Biochemist: Much of this site is helical surface, where greasy side chains lie among charged ones. How does a binder cover the first kind without burying the second unpaired? Our target is a GbsR/MarR family transcriptional regulator from Devosiaceae, and the binder is a nanobody.

Target sequence: MNDAADKFIEKMGLVSQGEGGPRIAGRIFGLMIVEGRAFSLQEIAERLEISKASASTNARLLANRGVLRLTSRKGVRQDFYELVPDPYRQMIQTVSEGMASIATEIAEAEADFPEDESGAKTRVRELVAFYRETADVFAAWAAKSQPGSKPR

Starting nanobody: QVQLQESGGGLVQAGGSLRLSCAASGSLSSLYLMGWYRQAPGKEREFVAGILSTGTELYADSVKGRFTISRDNAKNTVYLQMNSLKPEDTAVYYCAVLDFPEFGLFAPPIVIRIYWGQGTQVTVSS

Predicted starting complex, target first:
Amino acid sequence: MNDAADKFIEKMGLVSQGEGGPRIAGRIFGLMIVEGRAFSLQEIAERLEISKASASTNARLLANRGVLRLTSRKGVRQDFYELVPDPYRQMIQTVSEGMASIATEIAEAEADFPEDESGAKTRVRELVAFYRETADVFAAWAAKSQPGSKPR
Amino acid sequence: QVQLQESGGGLVQAGGSLRLSCAASGSLSSLYLMGWYRQAPGKEREFVAGILSTGTELYADSVKGRFTISRDNAKNTVYLQMNSLKPEDTAVYYCAVLDFPEFGLFAPPIVIRIYWGQGTQVTVSS
């Protein structure tokens, strides 16, 4: 492992932290970019000098965002994580799907609100609209993105 | 605060064309989308087309190939060229700016601010 790779990994940790995310998630993402292969939780923990529990929590967080995927190998019990193809498009698609799902959940709750003078039902309805409208933009963005056309 | 000035719209026969414009003033982050939503009577507001600050053009499936969005960066103005108009395109068209001051891979939820124009009527007669 060269010095530039180690510096990049730590820089990605700071990027994650500056975005309000966990530093370890950024370091795991950086490791995956530099190495370009699947890692077990044990390997992640050893390479980043973190606990296996921290590796598990943060790898699952990145998988939930659609940038890592869980894989397994035939005859091997332990789980491996790797970058998805085109992780930026996948993240945008995951954001769109999440916002649409939240809109559906809130709309179901909104249906239980009475039309009354409090204005609560109207404010909940406006929240549903926000999630739906935003989800549409992210869906269009994800559909337009292609592997060779994304900015670096 | 972002302020939007819309123009264009009107009545047109099916198959005809219209051009909408929207000028934005105020502070925007480095990543934002300018574009249009529309709302037909009795329907929910829907995304039509937009252009990201990066230059990427986005279109709803219902308008692809018929509508073209473009931007004049010097005036911070976007234009929606609407060709081959159909009666189902009849709606109030709202200019919108979606500003993403905090957008990143690691920070869900993403912070989004939406600014709306006053709307302009487009009516397509059969």
């Amino acid at each position: 492992m060269n010095d530039a790779a180690d510096k990049f990994i730590e820089k990605m940790g700071l990027v994650s932290q500056g975005e309000g995310g966990p530093r370890i998630a950024g370091r795991i993402f950086g490791l995956m970019i530099v190495e370009g292969r699947a890692f077990s939780l044990q390997e992640i923990a050893e390479r980043l000098e973190i606990s296996k529990a921290s590796a598990s929590t943060n790898a699952r967080l990145l998988a939930n965002r659609g940038v890592l995927r869980l894989t397994s190998r035939k005859g091997v019990r332990q789980d491996f994580y790797e970058l998805v193809p085109d992780p930026y498009r996948q993240m945008i698609q995951t954001v769109s799907e999440g916002m649409a799902s939240i809109a559906t959940e809130i709309a179901e709750a909104e249906a239980d609100f009475p039309e009354d003078e409090s204005g609560a039902k109207t404010r909940v309805r406006e929240l549903v609209a926000f999630y739906r409208e935003t989800a549409d933009v992210f869906a269009a963005w994800a559909a337009k993105s292609q592997p060779g056309s994304k900015p670096r | 605060q972002v302020q939007l000035q819309e123009s264009g719209g009107g009545l047109v026969q099916a198959g005809g064309s219209l051009r909408l414009s929207c000028a934005a003033s105020g502070s925007l982050s480095s990543l934002y989308l300018m574009g249009w939503y529309r709302q037909a009577p009795g329907k929910e507001r829907e995304f039509v087309a937009g252009i990201l600050s990066t230059g990427t053009e986005l279109y709803a499936d219902s308008v692809k190939g018929r509508f073209t969005i473009s931007r004049d960066n010097a005036k911070n103005t976007v234009y929606l060229q609407m060709n081959s108009l159909k009666p189902e395109d009849t709606a109030v068209y709202y200019c919108a700016v979606l500003d993403f001051p905090e957008f990143g891979l690691f920070a869900p939820p993403i912070v989004i601010r939406i600014y709306w124009g006053q709307g302009t009527q487009v009516t397509v007669s059969s």

Structural biologist: All structures here are computed, and every effect on binding comes from calculation, not experiment. Numbering runs sequentially along each chain, without an antibody scheme. Substitutions are always in the binder, and the parent is the best design so far.

Biochemist: Take Leu58Phe with Ile110Thr. In CDR2, Leu58 rests on the target's Ala140, Trp141 and Lys144, while Ile110 in CDR3 has no consistent partner.

Structural biologist: Computed binding goes down sharply. The complex cannot be placed reliably, so contacts offer no explanation. The starting design remains the parent.

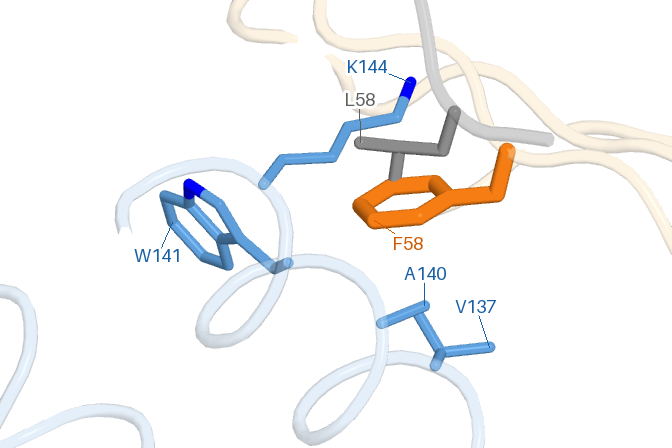
Leu58Phe near the target's Ala140, Trp141 and Lys144, with the old side chain gray, the new one orange and target residues blue. These views use one predicted model apiece and draw its polar contacts as dashes; some don't hold up in repeat predictions, and the text doesn't count them.

Biochemist: What about Glu102Lys and Ile112Val in CDR3? Glu102 makes no lasting contact; Ile112 touches the target's Met99, Phe130, Thr134 and Phe138.

Structural biologist: The modelled interaction gets stronger, and this becomes the parent. Val112 keeps only Thr134 and Lys102 finds no steady partner, though the binder's Leu105 backbone gains a hydrogen bond to the target's Arg65. The contacts don't show which substitution helps.

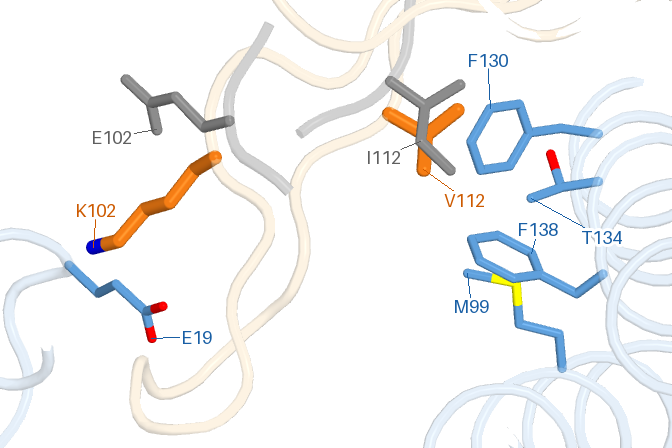
Ile112Val and Glu102Lys with the target's Glu19, Phe130, Thr134 and Phe138.

Biochemist: And Leu105Met with Ile114His, also in CDR3? Leu105 lies against the target's Phe29, Val67, Tyr88 and Met91, and Ile114 against Phe130.

Structural biologist: Computed binding goes up, so both carry forward. Met105 keeps that patch except Met91, and its backbone still bonds to Glu19 and Arg65. His114 retains Phe130 and hydrogen-bonds to Thr134. A ring that both packs and bonds may suit this partly polar spot, though the credit cannot be divided.

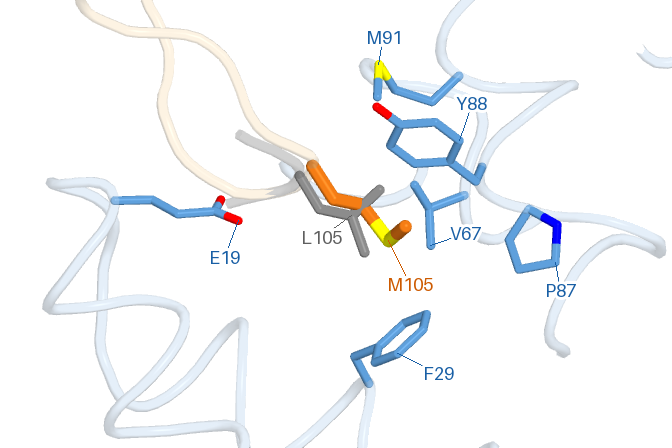
Leu105Met among the target's Phe29, Val67, Tyr88 and Met91.

Biochemist: Gly104Leu with Val112Glu? Gly104 grazes the target's Glu19, Arg65 and Met91, and Val112 sits on Thr134.

Structural biologist: The modelled interaction gets much weaker. Leu104 reaches Glu19, but Glu112 has no stable contact, and the binder's Met105 leaves the target's Val67. Bulk in the loop or charge beside a greasy surface could be responsible.

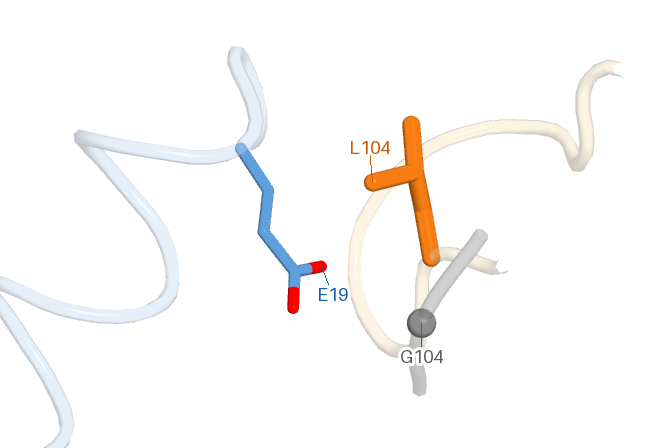
Gly104Leu beside the target's Glu19.

Biochemist: Consider Phe103Ile and Phe106Tyr in CDR3. Phe103 touches the target's Met91, Phe138 and Trp141; Phe106 fills a pocket lined by Met12, Ser16, Ala25, Gly26, Phe29 and Leu62.

Structural biologist: Computed binding goes down. Ile103 loses Met91. Tyr106 hydrogen-bonds to the backbone of Met12 and Ser16, but it and the binder's Met105 lose their backbone bonds to the target's Glu19. Accommodating the hydroxyl may disturb the loop.

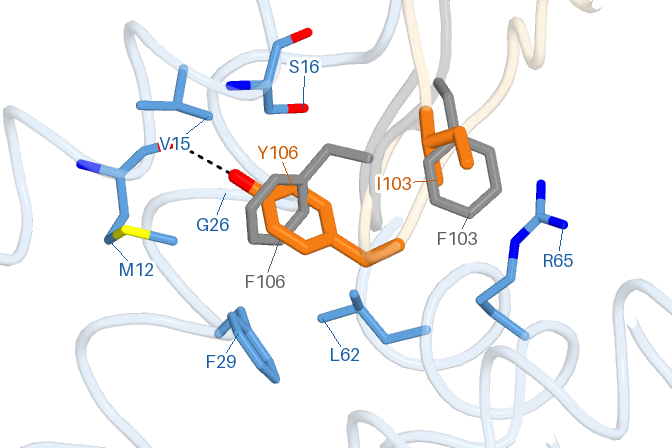
Phe106Tyr and Phe103Ile with the target's Met12, Ser16, Phe29 and Leu62.

Biochemist: Thr56Tyr in CDR2, with Phe100Leu in CDR3? Thr56 meets the target's Lys144, and Phe100 meets Phe138.

Structural biologist: There is a large drop in computed binding. Tyr56 adds Trp141 and Leu100 adds Val137, while the binder's Leu31 loses Trp141. The tyrosine may displace it, but the contacts hardly explain so big a fall.

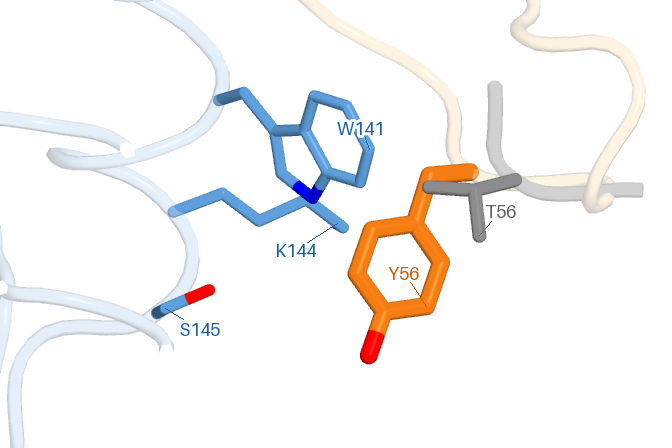
Thr56Tyr beside the target's Trp141 and Lys144.

Biochemist: How do Leu31Val and Phe103Ala fare? Leu31 in CDR1 shares the target's Trp141 with Phe103, which also covers Met91 and Phe138.

Structural biologist: The modelled interaction gets weaker. Neither shorter side chain holds a contact, which probably leaves that hydrophobic patch less well covered.

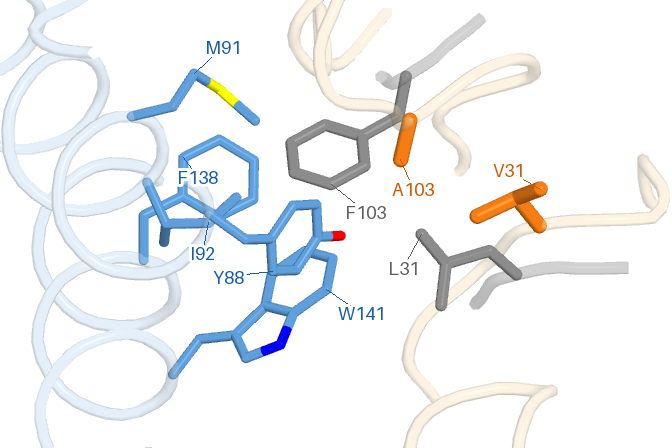
Phe103Ala and Leu31Val near the target's Met91, Phe138 and Trp141.

Biochemist: Tyr59Asp with Phe103Asp? Tyr59 in CDR2 only brushes the target's Ala140, and Phe103 occupies that same patch.

Structural biologist: Computed binding falls steeply, and the binder shifts position. Asp59 still brushes Ala140, but Asp103 abandons the patch and merely skims the target's Glu19. A carboxylate is presumably too costly to bury there.

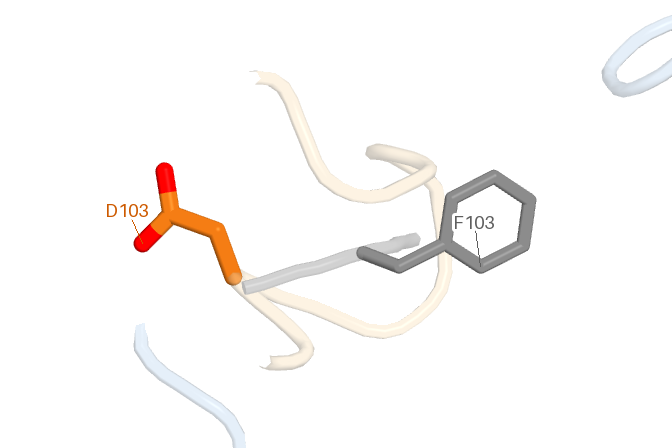
Phe103Asp, with the old binder laid onto the new pose and no target residue close enough to draw.

Biochemist: And Phe103Tyr with Gly104Phe? In the parent, Phe103 lies on the target's Met91, Phe138 and Trp141, and Gly104 makes only glancing contact.

Structural biologist: The modelled interaction becomes far weaker. Both new rings just graze the target's Glu19, and the patch is lost. Either the hydroxyl fits badly or replacing glycine reshapes the loop.

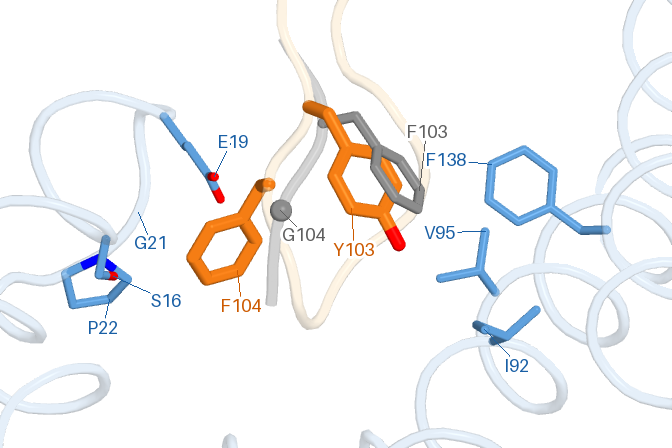
Phe103Tyr and Gly104Phe with the target's Glu19, Val95 and Phe138.

Biochemist: What of Phe106Arg alone, replacing the ring in the target's pocket around Met12, Phe29 and Leu62?

Structural biologist: Computed binding goes down a long way. Arg106 lies outside the pocket, hydrogen-bonding to the target's Gly20 and Arg65, and the binder's Met105 loses Val67 and Tyr88. The largely nonpolar pocket seems to exclude the charge.

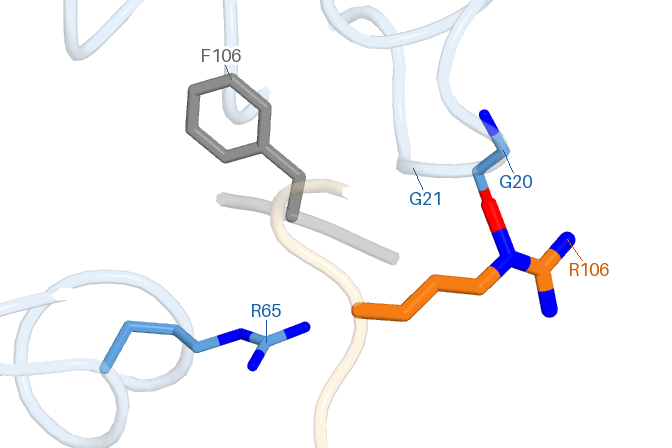
Phe106Arg near the target's Gly20, Gly21 and Arg65, with the old binder laid onto the new pose.

Biochemist: Leu98Ser with Phe106Leu? Leu98 in CDR3 leans on the target's Val137, and Phe106 fills the pocket.

Structural biologist: The modelled interaction weakens greatly. Ser98 scarcely reaches Val137, and Leu106 retains only Phe29 and Leu62. Leucine is greasy but probably too small to fill the space, though either loss could matter.

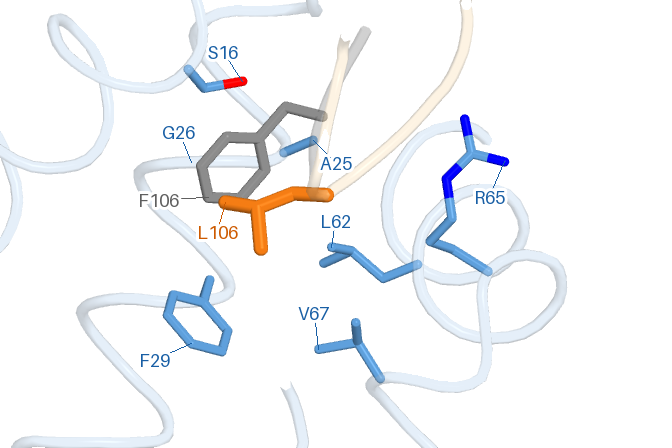
Phe106Leu near the target's Gly26, Phe29 and Leu62.

Biochemist: Take Met105Asn and Ile110Tyr. Met105 touches the target's Phe29, Val67 and Tyr88; in this parent, Ile110 touches Val95 and Phe138.

Structural biologist: Down goes computed binding, by a wide margin. Asn105 contacts Tyr88 and Met91 but loses Phe29, Val67 and the backbone bond to Arg65. Tyr110 finds no regular partner. Both spots may prefer aliphatic side chains.

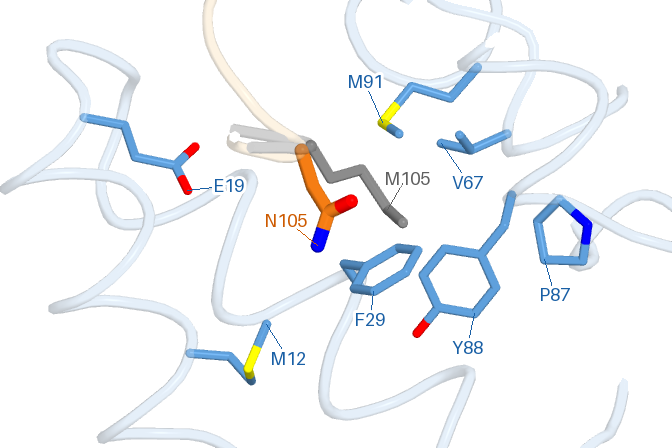
Met105Asn among the target's Phe29, Val67, Tyr88 and Met91.

Biochemist: Met105Tyr with Pro108Val? Met105 sits in that same hollow, while Pro108 in CDR3 just brushes the target's Arg65.

Structural biologist: The modelled interaction gets weaker, and the pose changes. Tyr105 moves to the target's Gly20, Gly21, Pro22 and Arg65, and Val108 makes little contact. The binder's Phe103 loses Met91 and Trp141. The ring may not fit where flexible methionine does.

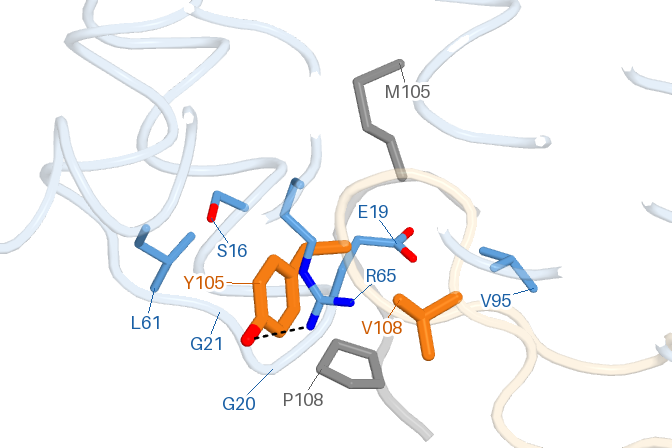
Met105Tyr and Pro108Val near the target's Glu19, Gly20 and Arg65, with the old binder laid onto the new pose.

Biochemist: And Pro108Asp alone, replacing that light touch on the target's Arg65?

Structural biologist: Computed binding goes up, making this the parent. Asp108 rests on the target's Leu61 and forms a backbone-to-backbone hydrogen bond with Gly20, which the binder's Lys102 now bonds to as well. Proline lacks a backbone NH, so replacing it plausibly permits that pairing and lets the loop settle.

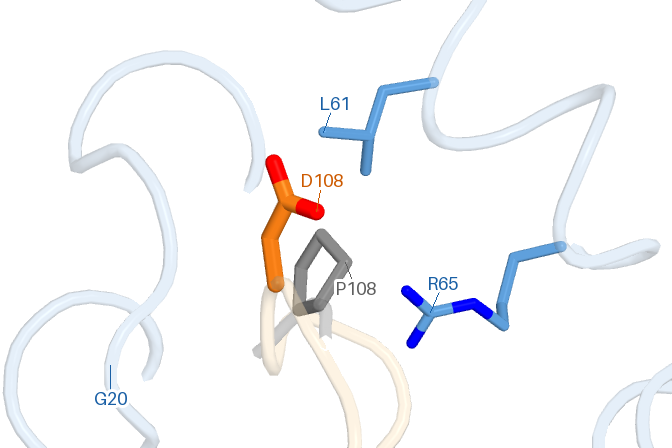
Pro108Asp with the target's Gly20, Leu61 and Arg65.

Biochemist: What does Phe106Asp do? The ring now also touches the target's Val15 and Glu19 at its pocket.

Structural biologist: The modelled interaction is much weaker. Asp106 keeps none of the pocket, making only a backbone bond to the target's Arg65. The whole binder shifts, breaking the salt bridge from its framework Glu44 to the target's Arg132. Charge of either sign appears unwelcome in the pocket.

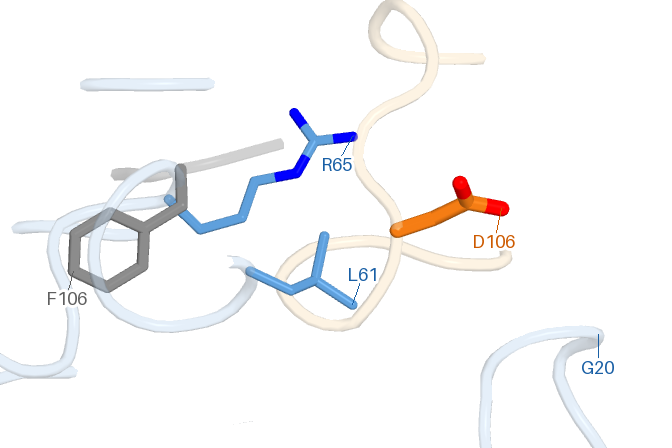
Phe106Asp near the target's Gly20, Leu61 and Arg65, with the old binder laid onto the new pose.

Biochemist: Gly104Tyr with Phe106Tyr? The Gly104 backbone now bonds to the target's Arg65, and Phe106 is in its pocket.

Structural biologist: Computed binding drops heavily. Tyr104 lies against Glu19, and Tyr106 keeps much of the pocket. The binder's Asp108 gains a salt bridge to Arg65, but Lys102 loses the target's Gly20, and backbone bonds to Glu19 disappear. The added bulk probably distorts the loop.

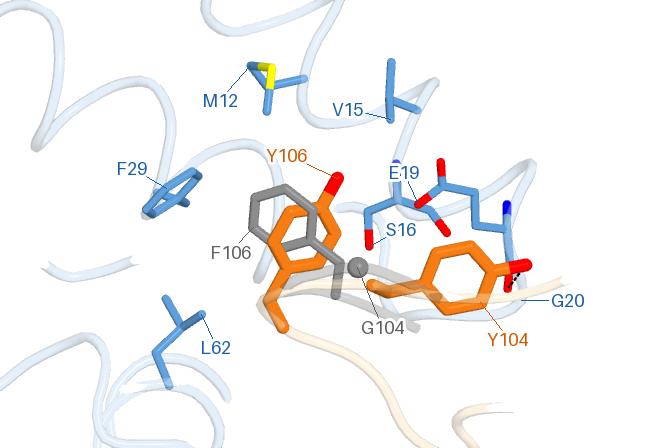
Phe106Tyr and Gly104Tyr with the target's Met12, Glu19, Phe29 and Leu62.

Biochemist: Which design is best overall?

Structural biologist: The one carrying Glu102Lys, Leu105Met, Pro108Asp, Ile112Val and Ile114His. Its modelled interaction is far stronger than the starting design's, and the interface is confidently predicted.

Final nanobody: QVQLQESGGGLVQAGGSLRLSCAASGSLSSLYLMGWYRQAPGKEREFVAGILSTGTELYADSVKGRFTISRDNAKNTVYLQMNSLKPEDTAVYYCAVLDFPKFGMFADPIVVRHYWGQGTQVTVSS

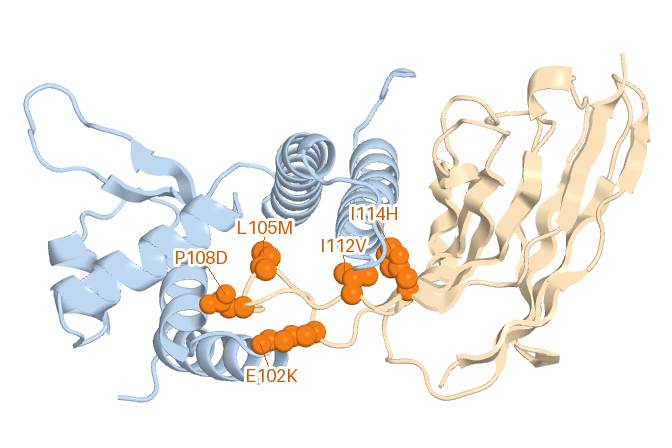
The final complex, target pale blue and binder pale orange, with side chains that differ from the start as orange spheres.

Biochemist: So what does this target want from a binder?

Structural biologist: The predictions favor a CDR3 anchored by phenylalanine at 106, in the target's Met12, Phe29 and Leu62 pocket, and at 103, against Met91, Phe138 and Trp141. They favor methionine or leucine at 105, glycine at 104, and aspartate over proline at 108, with the loop's backbone bonding to the target's Glu19, Gly20 and Arg65.

Along the target's Phe130 to Lys144 stretch, the best design keeps its own Leu31, Leu58, Leu98 and Phe100 for packing, with His114 bonding to the target's Thr134. Its framework Glu44 and Arg45 pair with the target's Arg132 and Glu133.

Above all, the predictions argue against charge at binder position 106. They also disfavor shrinking or hydroxylating either anchor, charging 103 and enlarging 104, though those lessons rest on paired substitutions.